# Designing a nanobody against a response regulatory domain

The target is the response regulatory domain-containing protein from Lentisphaera.

Target sequence: MSLYKSTFPAILLIESDPQMSEFFSRMISNCGYEVLTISSEDEFSSLNEDEIGIIHACIINELQDYDEFFKTYEYAFRSHNIKKAPIILITSGDEDLEPSVVSKTFHISRKVNFNFSELTEKIHDAILL

Starting nanobody sequence: QVQLVESGGGLVRTGGSLRLSCAASGSISSIDYFKWYRQAPGLQREWIATIFRSGNVLYASSVEGRFTGSRENEETVYLYLNNLEPEDTAVYYCEVDVAGDPRRYWGQGTQVTVSS

This is the structural model for those sequences.
Amino acid sequence: MSLYKSTFPAILLIESDPQMSEFFSRMISNCGYEVLTISSEDEFSSLNEDEIGIIHACIINELQDYDEFFKTYEYAFRSHNIKKAPIILITSGDEDLEPSVVSKTFHISRKVNFNFSELTEKIHDAILL
Amino acid sequence: QVQLVESGGGLVRTGGSLRLSCAASGSISSIDYFKWYRQAPGLQREWIATIFRSGNVLYASSVEGRFTGSRENEETVYLYLNNLEPEDTAVYYCEVDVAGDPRRYWGQGTQVTVSS
């Protein structure tokens, strides 16, 4: 049983907007991580076991159905016998989040200002967990 | 849109080597990574390698040590096939992942045939 395949750290980015995906991908790459991208949880099947095995954290920009996503996300890792990578959730504000979502994610709000330092800090925090 | 052209395939004897190339054109700034796949007759498409923007490469265990991926630049990657065996006979495909697009872009492939 393997919980991780130790090679180089990668971040899974889930973002459906091409411009935002490129923006975040470049920021993550500048932090020194490889990036694997999908546009939605429907695309988890496009990632093979070896790719899932190098995911150290997942960054998600906006979600519509948190409960369904969390189930799908957990299954994607568990189906390969890999420890679920922590989730960094980026939102436009905090007012719509239930406590159960906040407790399951590392949260970044873009309400006032979004900067590279905050993303970098959250990635490092998530990976050290 | 991204267009992909694979090249470098051919007929080689067992133990031979080939270099495959994949050239991308179009909206290449939106490409996060390249993947190499192969498909032998009657089999499912098999993932071989993922070549990241940095040039780091993740290999399938079936080819690790024999195949080497590299990234020449943002639009061109290579796959070096060494110590080829008849089981490596397949059409080799290059695929790119375009940020924010669920569609998969790949070329028409390049045939590799390994004879005894």
């Amino acid at each position: 049983m393997s919980l991780y395949k130790s090679t180089f750290p990668a971040i899974l980015l889930i973002e459906s907007d091409p411009q935002m995906s490129e923006f975040f991908s470049r920021m993550i790459s500048n932090c020194g991580y490889e990036v694997l991208t999908i546009s939605s949880e429907d695309e988890f099947s496009s990632l093979n076991e070896d790719e899932i095995g190098i995911i150290h954290a997942c960054i998600i920009n906006e979600l519509q159905d948190y409960d369904e996503f969390f189930k799908t996300y957990e299954y994607a890792f568990r189906s390969h016998n890999i420890k679920k990578a922590p989730i960094i959730l980026i939102t436009s504000g905090d007012e719509d989040l239930e406590p159960s979502v906040v407790s399951k994610t590392f949260h970044i709000s873009r309400k006032v200002n979004f900067n590279f330092s905050e993303l970098t800090e959250k990635i490092h925090d998530a990976i050290l967990l | 849109q991204v267009q992909l052209v694979e090249s470098g395939g051919g007929l080689v004897r067992t133990g031979g080597s080939l270099r495959l190339s994949c050239a991308a054109s179009g909206s290449i700034s939106s490409i996060d990574y390249f993947k190499w796949y192969r498909q032998a007759p009657g089999l499912q498409r098999e993932w071989i390698a993922t070549i990241f923007r940095s040039g780091n490469v993740l290999y399938a265990s079936s080819v690790e040590g024999r195949f080497t991926g590299s990234r020449e630049n943002e639009e061109t990657v290579y796959l070096y096939l060494n110590n080829l065996e008849p089981e490596d006979t397949a059409v080799y495909y290059c695929e790119v992942d375009v940020a924010g697009d669920p569609r998969r872009y790949w070329g028409q492939g390049t045939q590799v045939t390994v004879s005894s």

Every structure, gain, loss and tie described below is a computed estimate, not a measurement.

## Step 1: V98I

The mutation V98I, in the third binding loop (CDR3), is on a par with the starting design by the score, so the running best keeps V98. Residues are numbered sequentially along each chain. Neither the binder's V98 nor its replacement I98 has a steady contact with the target in the model. Isoleucine is only slightly larger than valine and equally nonpolar, so a small effect is unsurprising at a position that does not touch the target.

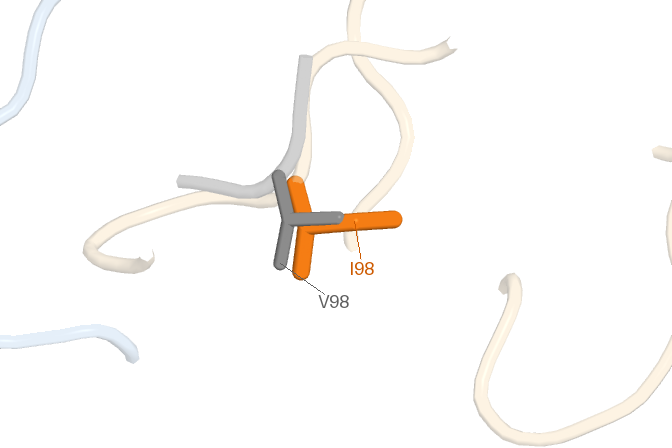
Close-up of V98I, old side chain gray and new one orange; target residues would be blue, but none is close enough to be drawn. In every panel, a dashed line is a polar contact in that particular model; the description keeps to bonds found in a majority of the models.

## Step 2: N56G

N56G, in the second binding loop (CDR2), is far inferior by the score, and N56 stays. In the running best, the binder's N56 rests against F8 in a target loop and hydrogen-bonds to E34 on a target strand. With G56, the model no longer places the binder with confidence. Glycine has no side chain with which to make either contact, which probably accounts for much of the predicted loss.

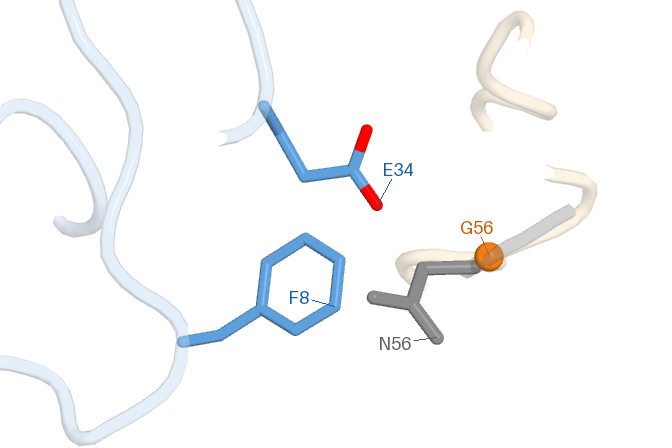
Close-up of N56G, with target residues F8 and E34.

## Step 3: G100R

At the tip of CDR3, G100R scores far below the running best and is not carried forward. The binder's G100 lies close to a crowded patch of the target, lightly brushing E15, S16, D17, P18, S21 and S39. The arginine variant yields no placement the model trusts. Arginine's positive charge might look welcome beside E15 and D17, but its bulk probably has no room where glycine sits so close.

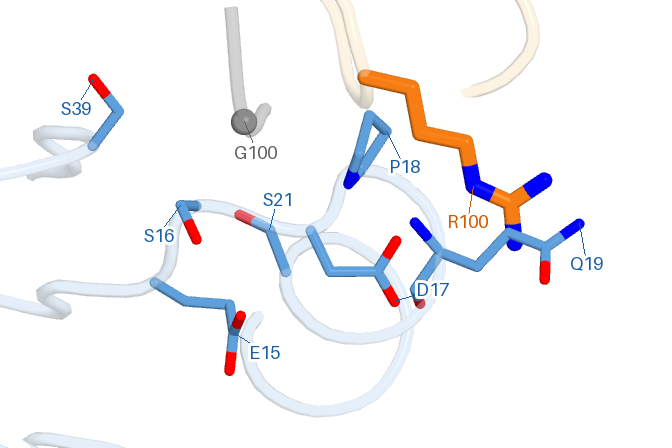
Close-up of G100R, the variant laid onto the earlier design's pose, with target residues E15, S16, D17, P18, Q19, S21 and S39.

## Step 4: G100Y

G100Y puts an aromatic side chain at the same position, and by the score it too is far inferior; G100 remains. The starting contacts are the same light touches along the target's E15 to S21 stretch and at S39. Again the model finds no pose it can stand behind. Tyrosine carries no charge, unlike arginine, yet both are large, so size is the likelier shared problem.

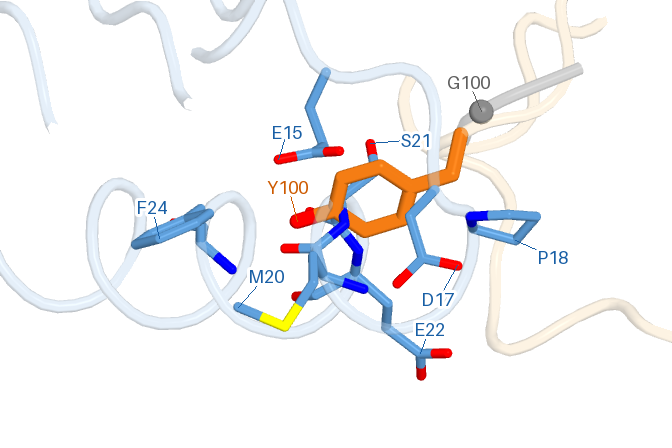
Close-up of G100Y, the variant laid onto the earlier design's pose, with target residues E15, D17, P18, M20, S21, E22 and F24.

## Step 5: A99V

A99V, also in CDR3, is probably inferior by the score, though the verdict is not firm. The running best keeps A99. Both the binder's A99 and V99 sit against S21 and E22 on a target helix. Elsewhere, the binder's Y59 gains a contact with the target's Y4, while its D32 loses a hydrogen bond to the target's S25. That lost bond may contribute to the drop, but the contacts at position 99 itself do not explain it.

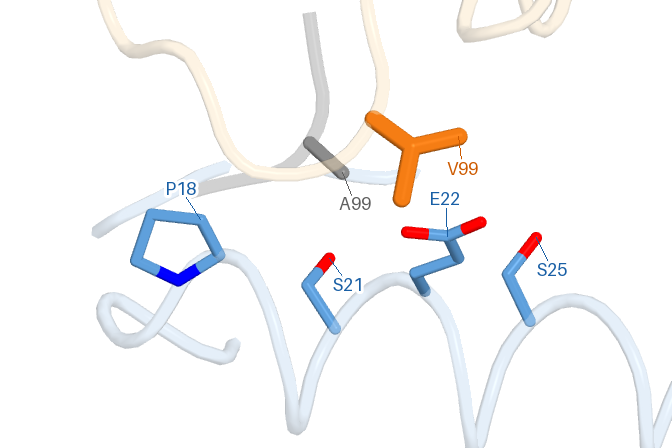
Close-up of A99V, with target residues P18, S21, E22 and S25.

## Step 6: P102Y

Further along CDR3, P102Y is plainly inferior by the score, and P102 stays in the running best. The binder's P102 only grazes the target's S39, in a loop, and E43, on a helix. Y102 leaves the model without a dependable pose. The larger aromatic ring may be hard to fit here, though such slight starting contacts say little about why.

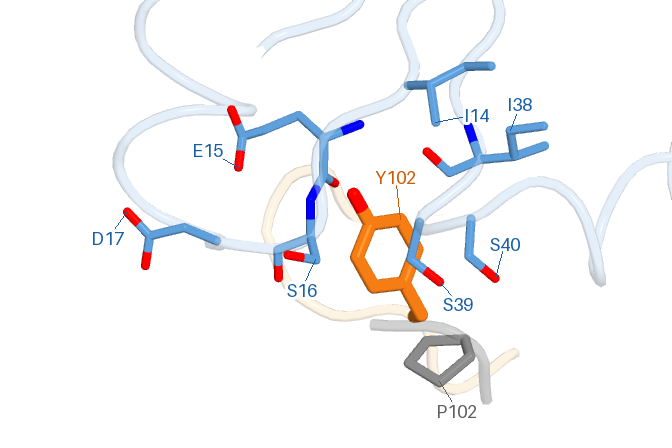
Close-up of P102Y, the variant laid onto the earlier design's pose, with target residues I14, E15, S16, D17, I38, S39 and S40.

## Step 7: L58N

L58N, in CDR2, is far inferior by the score and is dropped. The binder's L58 nestles against D50, E51 and I54 along one target helix. With N58, confidence in the modelled placement is lost. Asparagine is polar and a poor partner for the nonpolar I54, so the lost greasy contact is a reasonable explanation.

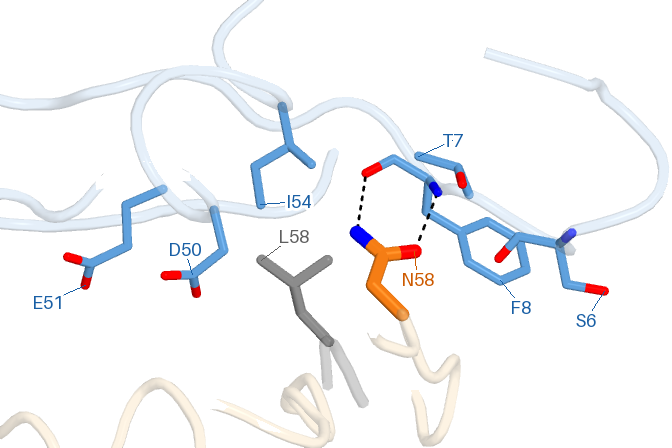
Close-up of L58N, with target residues S6, T7, F8, D50, E51 and I54.

## Step 8: S54P

By the score, S54P in CDR2 is far inferior, so S54 stays. The binder's S54 hydrogen-bonds to E34 on the target strand. The proline variant gives no reliable placement. Proline's side chain has no polar group to replace serine's hydroxyl, which would leave the acidic E34 without this partner.

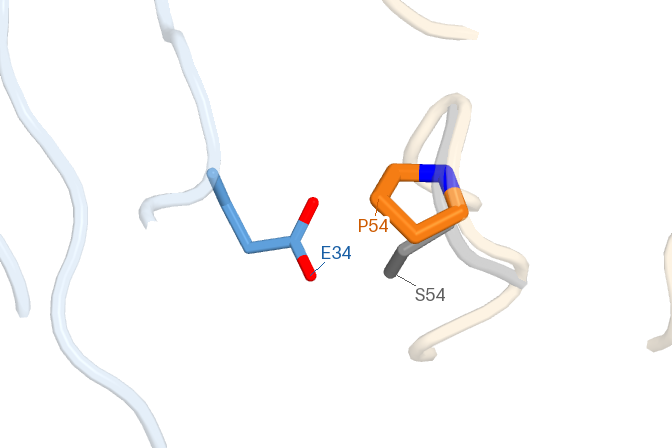
Close-up of S54P, the variant laid onto the earlier design's pose, with target residue E34.

## Step 9: L58F

L58F returns to the CDR2 position of step 7 with a nonpolar replacement, and it is far inferior by the score. L58 is kept. The contacts at stake are again the target's D50, E51 and I54, and F58 leaves the model unsure of the pose. Phenylalanine is as greasy as leucine but larger. Together with L58N, this suggests that the site is demanding about size as well as polarity.

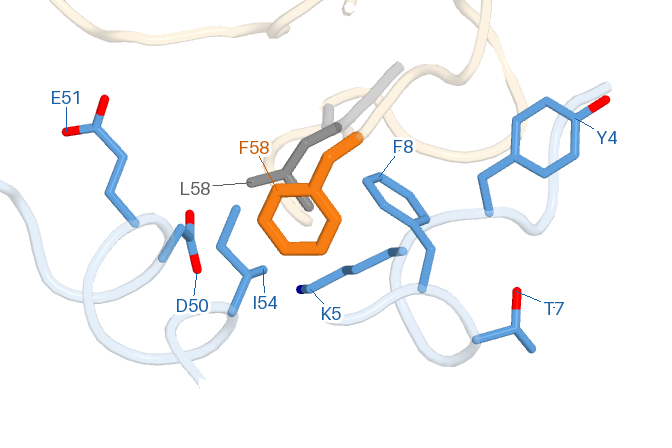
Close-up of L58F, with target residues Y4, K5, T7, F8, D50, E51 and I54.

## Step 10: S30T

S30T, in the first binding loop (CDR1), comes out level with the running best by the score, which therefore keeps S30. The binder's S30 skims E22 on a target helix; T30 does the same and also lightly meets the target's R26. Elsewhere, the binder's R104 forms a salt bridge with the target's E43. Threonine adds little bulk and keeps the hydroxyl, in line with the small change locally. The new salt bridge brings no predicted benefit overall.

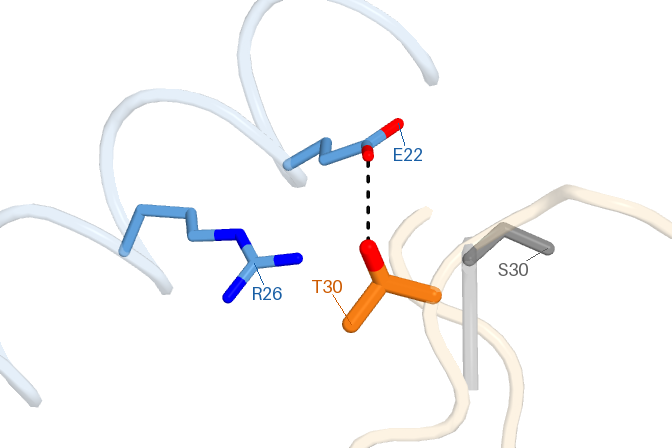
Close-up of S30T, with target residues E22 and R26.

## Step 11: V57T

V57T, in CDR2, neither gains nor loses appreciably by the score, and V57 stays. Both the binder's V57 and T57 make only a glancing contact with F8 in the target loop. Threonine is close to valine in size but more polar. So light a contact probably gives that difference little to act on.

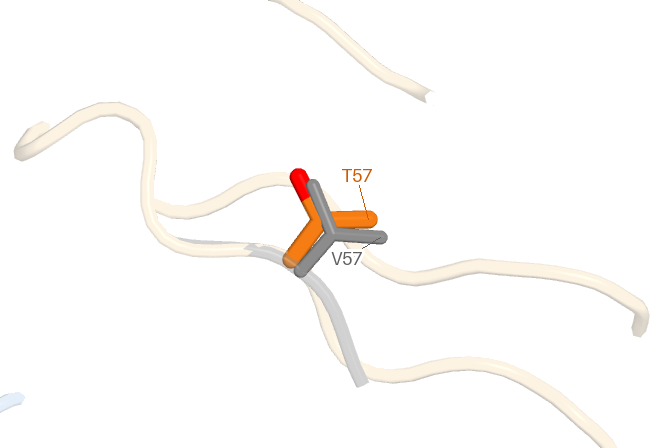
Close-up of V57T; no target residue is close enough to be drawn.

## Step 12: S29R

In CDR1, S29R is about equal to the running best by the score, and S29 is retained. The binder's S29 has only a faint contact with the target's E22. R29 lies firmly against that residue and forms a salt bridge with it, as expected for opposite charges. Even so, the added contact does not raise the predicted result, and the listed contacts do not show what offsets it.

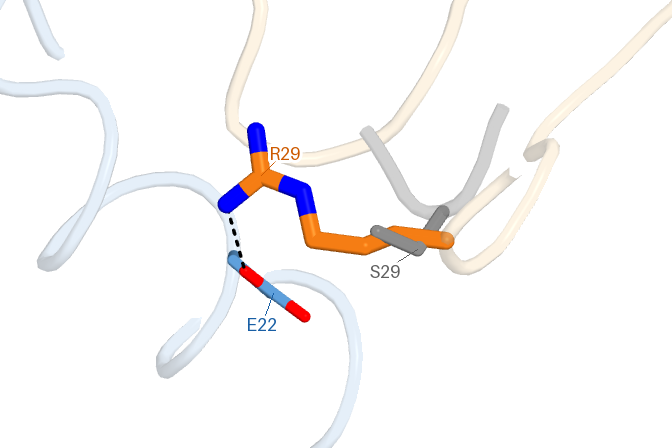
Close-up of S29R, with target residue E22.

## Step 13: S54N

S54N revisits the CDR2 serine with another polar side chain and is far inferior by the score. S54 remains. The hydrogen bond to the target's E34 is again at stake, and N54 produces no pose worth trusting. Asparagine can hydrogen-bond, so polarity alone is not enough here; its larger amide group may fit less well than serine's small hydroxyl.

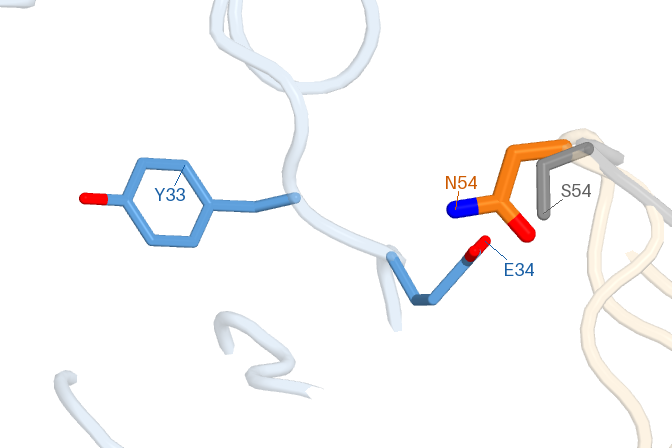
Close-up of S54N, the variant laid onto the earlier design's pose, with target residues Y33 and E34.

## Step 14: A99P

A99P, at the CDR3 position of step 5, is superior by the score, and P99 enters the running best. A99 touches the target's S21 and E22, whereas P99 is modelled against S21 alone. In CDR1, the binder's S29 now hydrogen-bonds to E22 and its S30 rests against the same residue. These new contacts may help, but they do not fully explain the gain. Valine is also larger than alanine and nonpolar, yet it probably scored lower, so added greasy bulk is not the whole story.

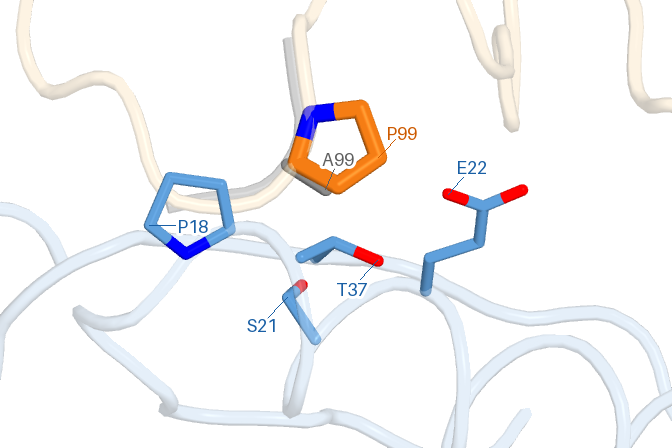
Close-up of A99P, with target residues P18, S21, E22 and T37.

## Step 15: F52H

F52H, in CDR2, falls far below the P99-bearing running best by the score, so F52 stays. The binder's F52 is surrounded by the target's F8, E34, L36 and I54. H52 gives no confident placement. Histidine keeps an aromatic ring, but a more polar one, which is probably ill suited to a pocket lined by F8, L36 and I54.

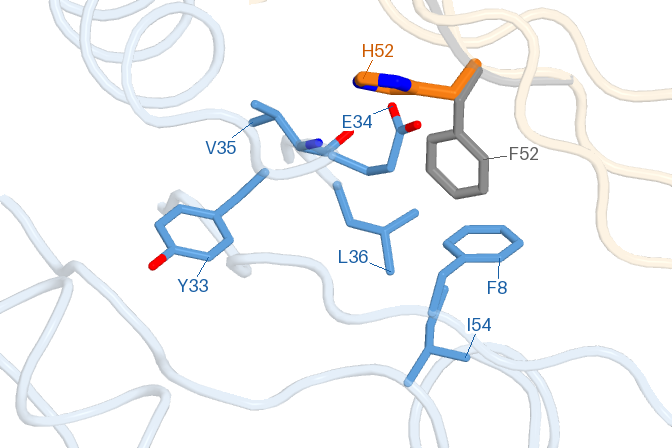
Close-up of F52H, the variant laid onto the earlier design's pose, with target residues F8, Y33, E34, V35, L36 and I54.

## Step 16: D97K

D97K, in CDR3, reverses the charge of a side chain and is superior by the score. K97 joins P99 in the running best. Beforehand, the binder's D97 has only a slight contact with T37 on a target strand. K97 instead forms a salt bridge with E43 on a target helix, while the binder's S30 loses its contact with E22. A positive side chain suits the acidic E43 where a negative one would not, which plausibly underlies the predicted gain.

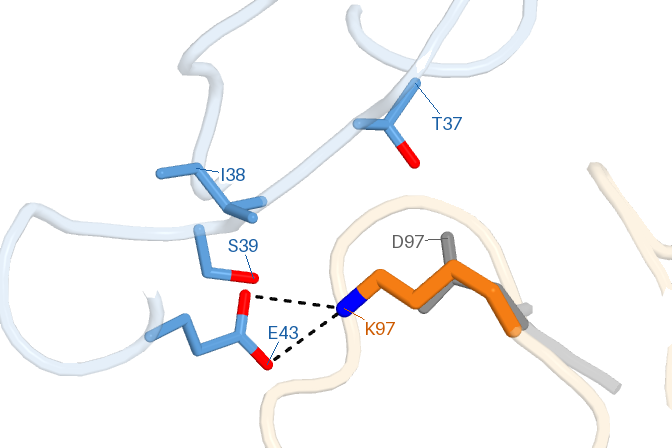
Close-up of D97K, with target residues T37, I38, S39 and E43.

## Step 17: Y33F

Y33F, in CDR1, is far inferior by the score, and Y33 is kept. The binder's Y33 lies on the target's L36 and hydrogen-bonds to the backbone of T37. F33 still covers L36 and adds I52, but without a hydroxyl it cannot make that hydrogen bond. The binder's D32 now bonds to the T37 backbone, and its Y37 contacts and hydrogen-bonds to the target's E51. Against this, the binder's W47 loses N48, T50 loses its hydrogen bond to E51, and L58 loses D50. The missing hydroxyl is the simplest explanation, with the wider rearrangement a possible contributor.

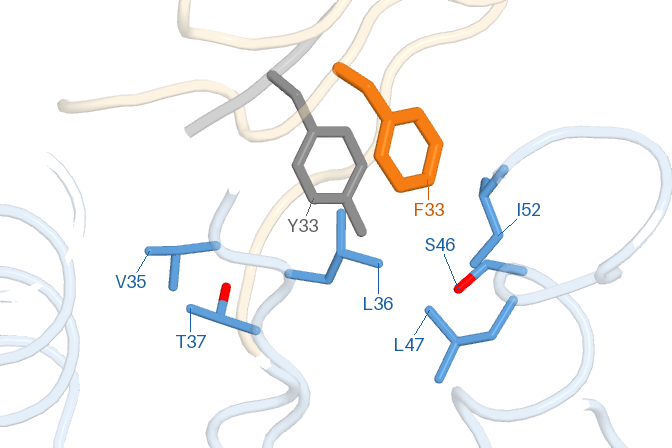
Close-up of Y33F, with target residues V35, L36, T37, S46, L47 and I52.

## Step 18: S54T

S54T, in CDR2, makes no clear difference by the score, so S54 stays. T54 keeps the hydrogen bond to the target's E34 and also lies against it, while the binder's R53 now touches the target's R26. Threonine retains serine's hydroxyl and adds little bulk, which fits its being tolerated where proline and asparagine are not.

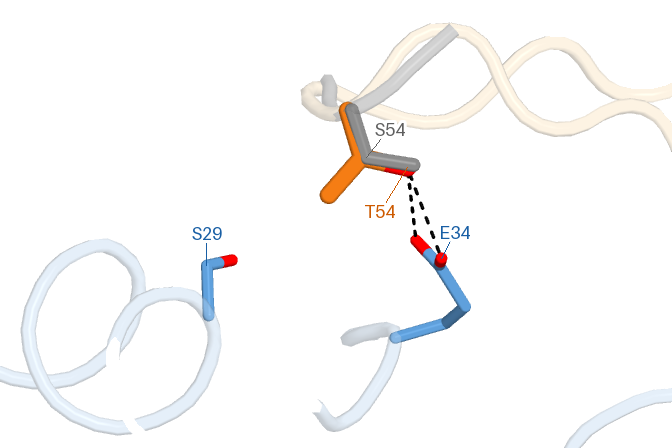
Close-up of S54T, with target residues S29 and E34.

## The overall best

The overall best is the running best from step 16, which differs from the start by A99P and D97K. It is far superior to the starting design by the score, and its predicted interface is held with moderate confidence.

Sequence of the overall best: QVQLVESGGGLVRTGGSLRLSCAASGSISSIDYFKWYRQAPGLQREWIATIFRSGNVLYASSVEGRFTGSRENEETVYLYLNNLEPEDTAVYYCEVKVPGDPRRYWGQGTQVTVSS

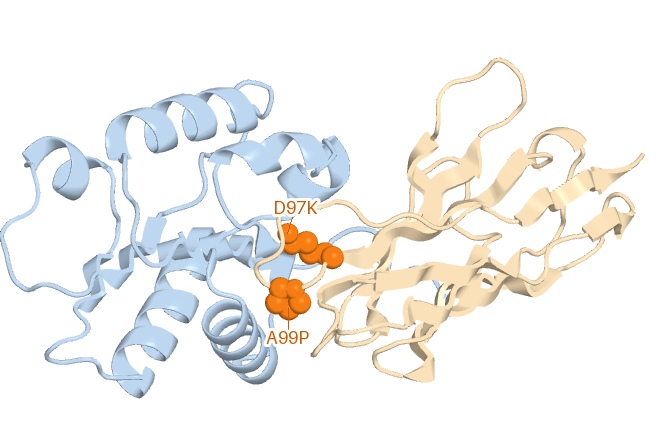
The whole complex, target pale blue and binder pale orange, with the side chains that differ from the start, P99 and K97, as orange spheres.

## What this target wants from a binder

The predictions favor a nonpolar core in CDR2. F52 fits among the target's F8, L36 and I54, and the more polar histidine fails there. L58 sits along D50, E51 and I54, where neither polar asparagine nor larger phenylalanine is a substitute.

Around that core, the target's E34 favors small polar partners. Position 54 accepts serine or threonine, but not proline or asparagine. N56 also reaches E34, and removing its side chain is costly; other replacements there are untested. In CDR1, position 33 appears to need both an aromatic ring over L36 and a hydroxyl for the T37 backbone.

In CDR3, a positive side chain at position 97 suits the target's E43, though lysine was tried only with P99 already present. Proline is favored at 99 over alanine, and valine is probably worse than alanine, for reasons the contacts leave unclear. Position 100 should stay glycine rather than take on arginine or tyrosine, and tyrosine is best avoided at 102.

Not every new contact pays. A salt bridge from R29 to E22 adds nothing predicted, and the mild changes tried at 30, 57 and 98 are neutral. The predictions therefore favor protecting the CDR2 core and Y33, keeping bulk away from position 100, and placing positive charge where it meets E43.